# A nanobody against a HIT domain-containing protein

Let us begin with the surface that our nanobody covered. On the target, a HIT domain-containing protein, a helix near the amino terminus ran through a loop into a short strand, with another loop close by.

Here is the target sequence: MENLWAPWRMNYIKSDKTKECIFCTGPQANDDMGRKLLFRGEFSFVIINIYPYSNGHLMVSPYRHLSCLTDLSPEELAEIGLLTQKSMKILRDSYHPDGFNIGYNIGKSGGAGFEEHIHCHIVPRWTGDTNFMPVLADTKVHPEHIEATFQRLYPVFQELKI

And here is the starting nanobody: QVQLVESGGGLVQPGGSLRLSCVASGFTFSDFAYGAMGWFRQAPGKEREGLSLISLGSSGTTSYSDSVKGRFTISRDNAKNTVYLQMNSLKPEDTAVYYCVALLERGMSIYKYWGQGTQVTVSS

Predicted complex (target, then binder):
């Protein structure tokens, strides 16, 4: 491992900022494993959601910090759509979900006037995953560990061509 | 309420060693994939200088500034929720207040937190 210093962290720590955007800093980190970044497109990238609703919960985001779908360039919108399509194929082959929820949270997802960095969620779904009963009170349904998700998907995404 | 409490500072002769500790409370290291902890220092009349970071995720990836690489070692103990800085071959220019820092993701943002600092003085 040759990059022993993470410039984005140093820059952020030294700044007057009180918070930093995960989507802005992920591509700049030069640490795809640490940031769970699966694929770098020309205008957008694919990243694992570290607070997943389900196994294989991914996000596709433009590099630019934009808060609304209407702010995307045609190139950004087209590439996000393409990466979503390709990601769904990969997830289907890797996890065999019954379906997907695909979409954006725009506007008040972060509050009035919020400048949240736009991203498209890709959520694999299985029949009954919202109706799971805690029949065994001490038994929990856990998403796989985020590291395992990365190790499973990263090699497949590295072969992706768009 | 994230709190970071440093300890282990003090007076030491040139060439000596000290081990700093930063006990964290208000969060658990394993809950963070992007999280990191580390050490900064500030000498009188100078800007804060970054020294070392360690990732809180399972990888435990470490990084060091050129000024301390080879002399300082960062480590963590998840069971004690503590990060350490082993400082060897100390020099008078290492005299500073040493601060613990934490970077923790919450939602789609990463927040930073500072400790109160511990004084390290390297003098004969």
């Amino acid at each position: 491992m040759e990059n022993l210093w993470a410039p984005w962290r140093m820059n952020y720590i030294k700044s007057d900022k009180t918070k930093e955007c995960i989507f802005c800093t992920g591509p700049q980190a030069n640490d795809d494993m640490g940031r769970k970044l699966l694929f770098r497109g020309e205008f957008s990238f694919v990243i694992i959601n570290i607070y997943p609703y389900s196994n294989g919960h991914l996000m596709v985001s433009p590099y630019r910090h934009l808060s609304c779908l209407t702010d995307l360039s045609p190139e950004e919108l087209a590439e996000i759509g393409l990466l979503t399509q390709k990601s769904m194929k990969i997830l289907r082959d890797s996890y065999h979900p019954d379906g997907f929820n695909i979409g954006y949270n725009i506007g008040k997802s972060g509050g009035a006037g919020f400048e949240e960095h736009i991203h498209c969620h890709i959520v694999p779904r299985w029949t009954g995953d919202t109706n799971f009963m805690p029949v065994l009170a001490d038994t929990k349904v856990h998403p796989e560990h985020i590291e395992a998700t990365f190790q499973r998907l990263y090699p497949v995404f590295q072969e992706l061509k768009i | 309420q994230v709190q970071l409490v440093e300890s282990g500072g003090g007076l030491v002769q040139p060439g000596g060693s000290l081990r700093l500790s930063c006990v964290a409370s208000g969060f658990t290291f394993s809950d963070f994939a992007y999280g990191a902890m580390g050490w900064f220092r500030q000498a009188p009349g100078k800007e804060r200088e970054g020294l070392s970071l360690i990732s809180l995720g399972s990888s435990g990836t470490t990084s060091y500034s050129d000024s301390v690489k080879g002399r300082f070692t960062i480590s963590r103990d998840n069971a004690k929720n503590t990060v350490y800085l082993q400082m060897n071959s100390l020099k008078p220019e290492d005299t500073a207040v040493y601060y613990c820092v934490a970077l923790l993701e919450r939602g789609m943002s990463i927040y930073k937190y500072w400790g109160q600092g511990t004084q390290v003085t390297v003098s004969s």

Numbering is sequential along each chain and follows no antibody scheme. All structures and binding effects were predicted from modelled interfaces, and none was measured. Each candidate was built on the best design so far and compared with it.

## The target's helix and the strand beyond it

The outcome of the first mutation, Lys112→Arg in CDR3, was a predicted loss of binding. The lysine had lain against target Tyr12 and Ile13, hydrogen bonding to their backbone and to that of Ser15 and Lys17, where the helix ended. Arginine kept the charge but could not be placed reliably. Perhaps its broad, flat tip fitted that cluster of carbonyls less well than a compact amine.

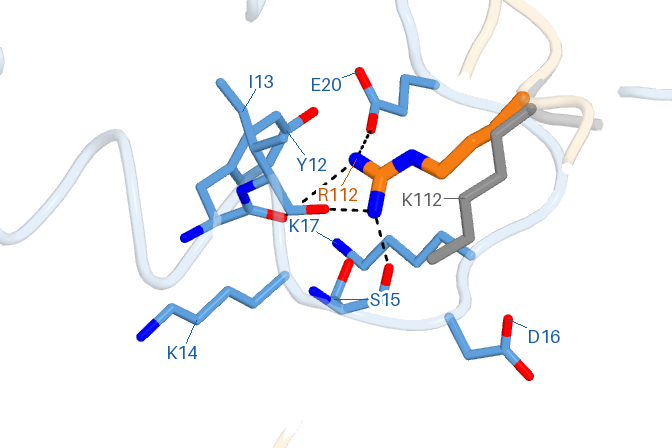
Lys112→Arg, with the old side chain in gray, the new in orange, and target residues including Tyr12, Ile13, Ser15 and Lys17 in blue. Only one of the repeated predictions is pictured each time, with dashes for its possible hydrogen bonds; the description keeps to bonds found in a majority of the models.

Grafting Leu53→Tyr onto the starting design loosened its modelled grip. This CDR2 leucine had rested on Arg9 and Ile13 of the target helix. The tyrosine's position was uncertain, so crowding by its larger ring is only an inference.

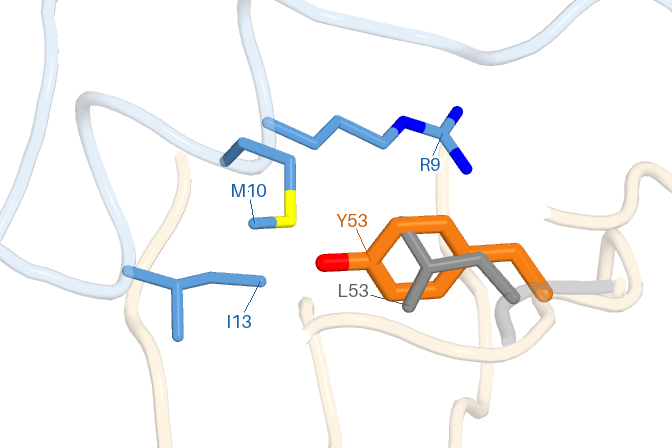
Leu53→Tyr beside target Arg9, Met10 and Ile13.

For this binder, Ile110→Gln in CDR3 was predicted to hinder binding. Isoleucine had nestled among target Trp8, Tyr12 and Ile22, while its backbone hydrogen bonded to Tyr12 and Glu20. No dependable structure emerged, but a polar amide would plausibly be a poor match for such greasy neighbours.

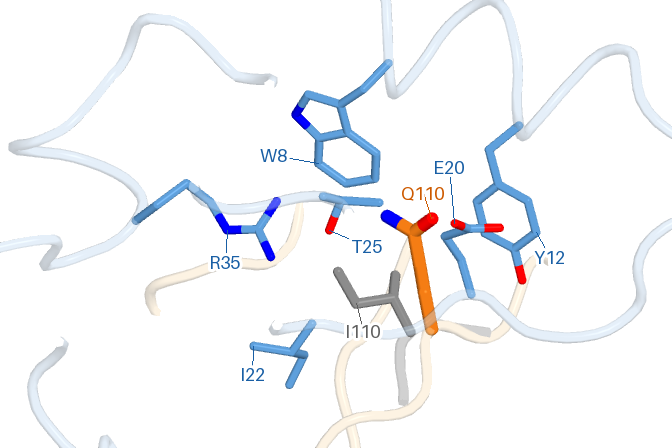
Ile110→Gln overlaid on the earlier pose, near target Trp8, Tyr12 and Ile22.

Leu103→Phe, also in CDR3, likely disfavored complex formation in the model. Leucine had covered target Arg9, Tyr12 and Ile13. The phenylalanine's contacts remained unresolved, though a rigid ring may have been too bulky for that face of the helix.

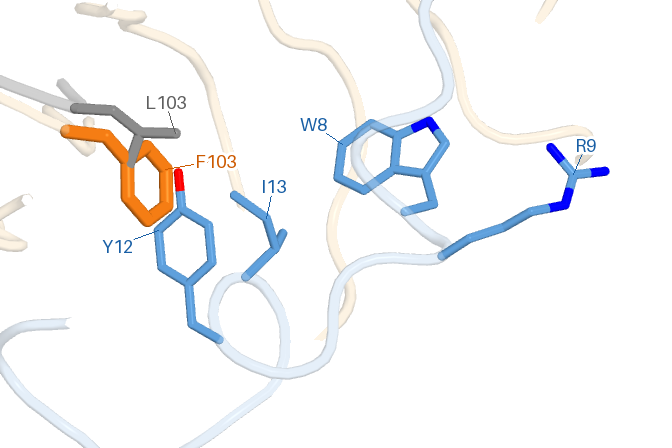
Leu103→Phe with target Trp8, Arg9, Tyr12 and Ile13.

The computed result of Ile110→Asn was a loss of binding. Asparagine, like glutamine, had no trustworthy placement. A shorter amide presumably still could not replace isoleucine's hydrocarbon against target Trp8, Tyr12 and Ile22.

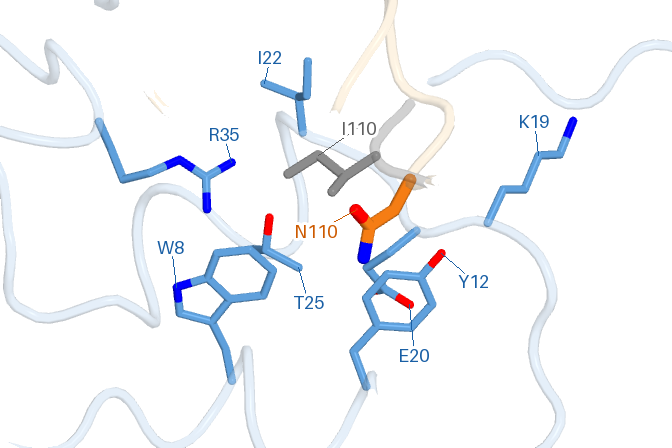
Ile110→Asn superimposed on the earlier pose, among target Trp8, Tyr12, Glu20 and Ile22.

## Along the CDR3 loop

Adding Met108→Phe and Lys112→Leu together weakened the predicted hold on the target. Methionine had touched target Phe23 and Met59, while lysine had capped the helix. With two mutations and no reliable structure, this candidate alone could not tell us what each had done.

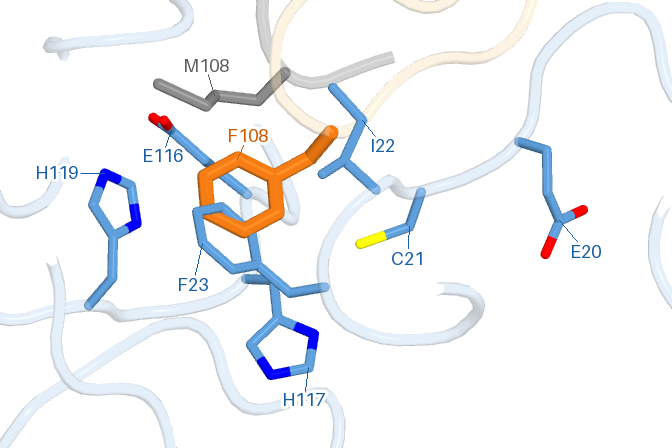
Met108→Phe from the paired mutations, laid onto the earlier pose near target Ile22, Phe23 and His119.

On its own, Lys112→Leu hindered computed binding, so the starting design remained the best so far. The new geometry was uncertain, but a leucine side chain cannot donate hydrogen bonds. Losing lysine's links to the target backbone at the end of the helix was the probable cost.

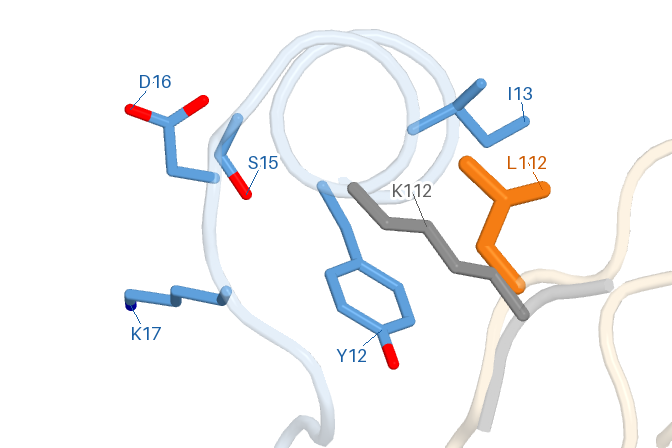
Lys112→Leu overlaid on the earlier pose, beside target Tyr12, Ile13, Ser15 and Lys17.

Met108→Phe alone was predicted to favor complex formation, and it was carried forward. Phenylalanine kept the backbone hydrogen bond with target Ile22 and the contacts with Phe23 and Met59, and it also reached His119. Elsewhere, binder Leu103 met target Trp8, while binder Tyr34 lost hydrogen bonds to target Arg9 and Arg35. The ring probably filled this partly aromatic patch better, which points to Lys112→Leu as the liability in the earlier pair.

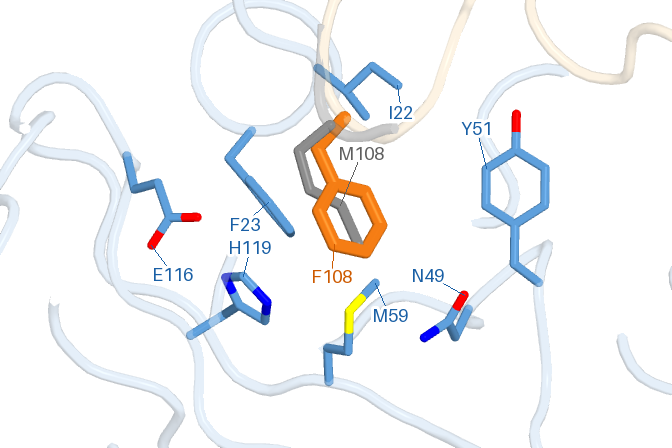
Met108→Phe among target Ile22, Phe23, Met59 and His119.

On that new background, the outcome of Leu103→Ala with Ile110→Leu was a large predicted loss of binding. Leu103 had spanned target Trp8, Arg9, Tyr12 and Ile13, and Ile110 had bridged Trp8 and Ile22. Trimming one side chain and moving the branch of the other may have hollowed out a shared hydrophobic core, but neither could be located with confidence, and their effects could not be separated.

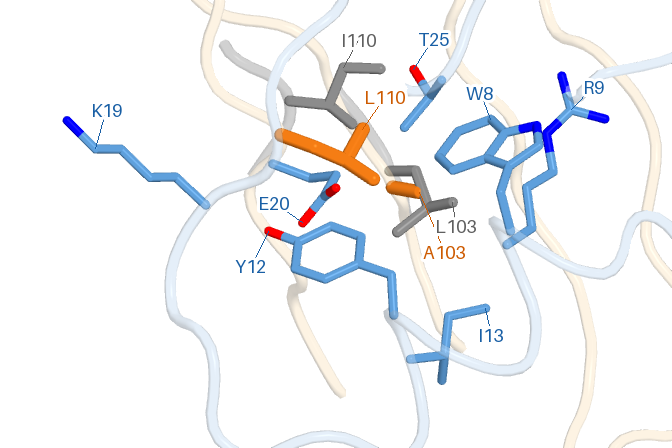
Leu103→Ala and Ile110→Leu set onto the earlier pose, with target Trp8, Arg9, Tyr12 and Ile13.

Grafting Ile110→Met onto the best design so far loosened its predicted grip. Methionine preserved the backbone hydrogen bonds to target Tyr12 and Glu20, but leaned on Tyr12 in place of Trp8 and Ile22. Binder Leu103 also lost touch with target Trp8. Being hydrophobic was apparently not enough here, and isoleucine's branched shape seemed to matter too.

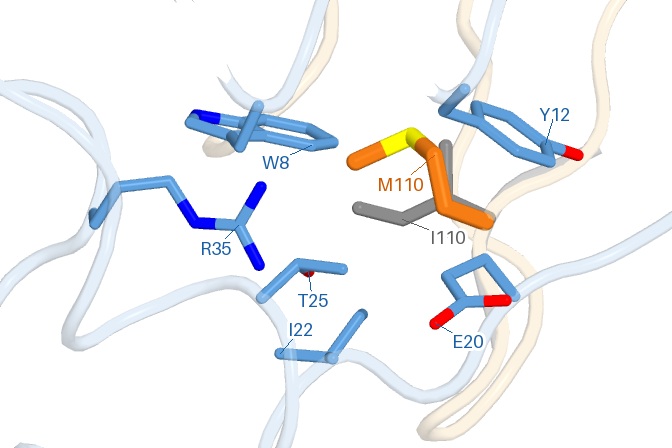
Ile110→Met near target Trp8, Tyr12, Glu20 and Ile22.

Next door, Tyr111→Val hindered modelled binding. Tyrosine had lain against target Lys19, and an aromatic face suits the long hydrocarbon stem of a lysine. Valine may have been too short to do the same, although its position was not established.

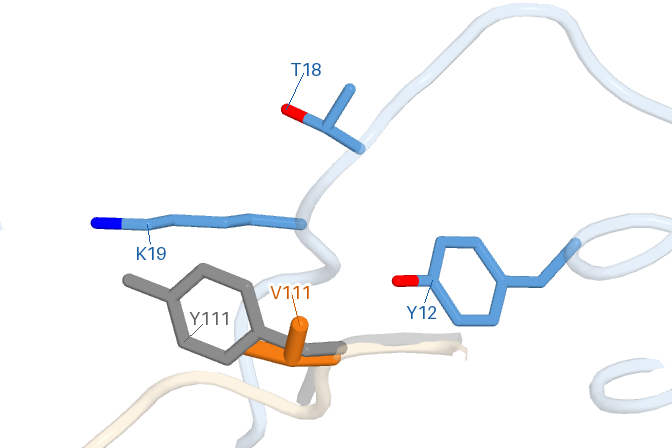
Tyr111→Val beside target Tyr12, Thr18 and Lys19.

Ile110→Gln, now in the presence of binder Phe108, was expected to disfavor complex formation strongly. Again there was no dependable structure, and again the likely problem was a polar group where isoleucine had joined target Trp8 and Ile22.

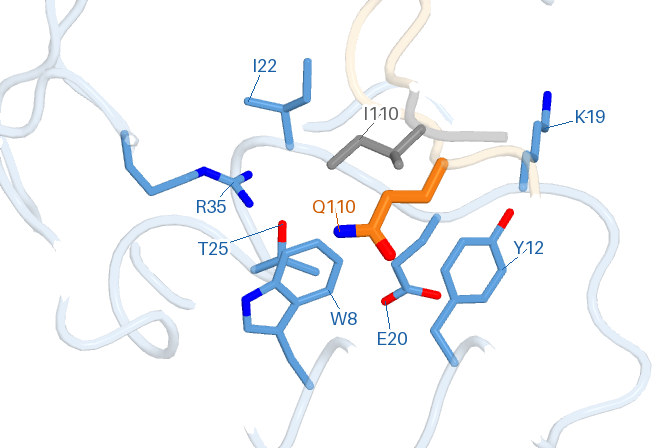
Ile110→Gln laid onto the earlier pose, with target Trp8, Tyr12, Lys19 and Ile22.

## The loops bordering the site

The outcome of Ile54→Phe in CDR2 with Arg106→Ser in CDR3 was a predicted gain in binding, and both were kept. Isoleucine had made no lasting contact, whereas phenylalanine grazed target Leu4. Arginine had only brushed target Tyr51, and serine found no steady partner.

More happened around them. Binder Leu53, Thr61 and Ser63 all settled against target Leu4. Meanwhile binder Leu53 left target Arg9, binder Val101 left target Ile13, and binder Ser58 lost a hydrogen bond to target Glu147. Repacking around Leu4 may explain the gain, but we cannot credit either mutation alone.

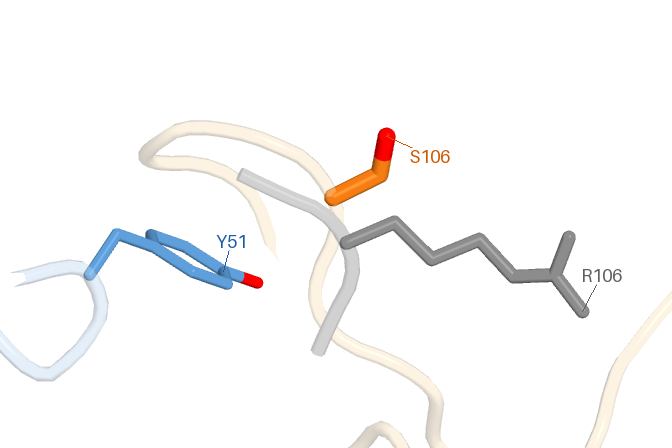
Arg106→Ser next to target Tyr51.

Adding Gly107→Asn in CDR3 tightened the computed grip, and this candidate became the best design so far. Glycine had made no consistent contact, while asparagine rested against target Tyr51. Giving that ring a side chain to lean on may have outweighed the contacts lost elsewhere, as binder Thr61, Glu105 and Phe108 parted from target Leu4, Ile50 and Met59, respectively.

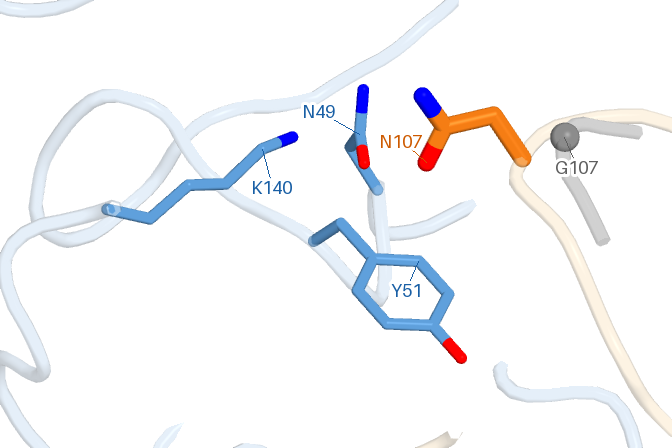
Gly107→Asn with target Asn49, Tyr51 and Lys140.

For this binder, Lys112→Pro severely hindered predicted binding. Besides capping the helix with its side chain, lysine had used its own backbone to hydrogen bond with target Tyr12 and Thr18. Proline could not be modelled with any certainty, but it lacks both the terminal amine and a backbone NH, so it probably disrupted both kinds of link.

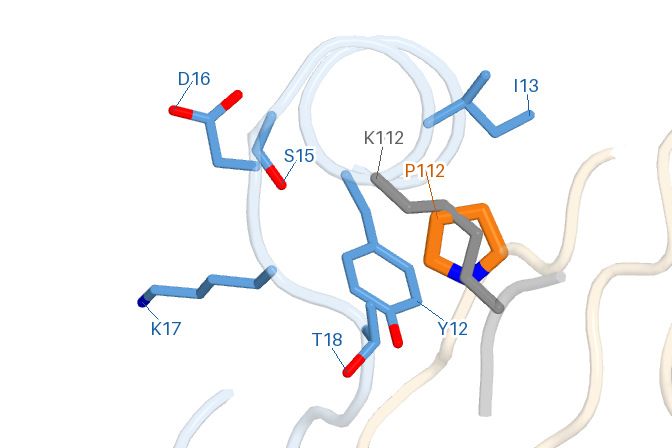
Lys112→Pro superimposed on the earlier pose, near target Tyr12, Ile13, Lys17 and Thr18.

## The interface as a whole

The best design overall carried Ile54→Phe, Arg106→Ser, Gly107→Asn and Met108→Phe. It was predicted to bind far better than the start, and its interface was modelled with confidence.

Here is its sequence: QVQLVESGGGLVQPGGSLRLSCVASGFTFSDFAYGAMGWFRQAPGKEREGLSLFSLGSSGTTSYSDSVKGRFTISRDNAKNTVYLQMNSLKPEDTAVYYCVALLESNFSIYKYWGQGTQVTVSS

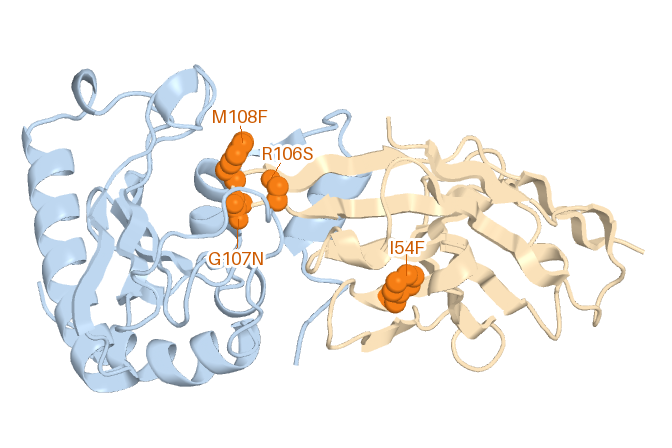
The final complex, with the target in pale blue, the binder in pale orange, and side chains that differ from the start as orange spheres.

So what did this target want from a binder? The predictions favored an interface carried largely by CDR3, with backbone hydrogen bonds to the target strand. They preferred lysine at binder position 112 to cap the helix, leucine at 103 to cover its face, and isoleucine at 110 between target Trp8 and Ile22. Around that core, they favored aromatic rings at 108 and 111, against target Phe23 and Lys19, and asparagine at 107 against target Tyr51. In CDR2, leucine was preferred at 53, while phenylalanine at 54 was supported only together with serine at 106 in CDR3.

The same predictions argued against polar amides or flexible methionine at 110, bulky rings at 53 and 103, and a small valine at 111. They also disfavored every replacement tried for Lys112, even the one that kept its charge.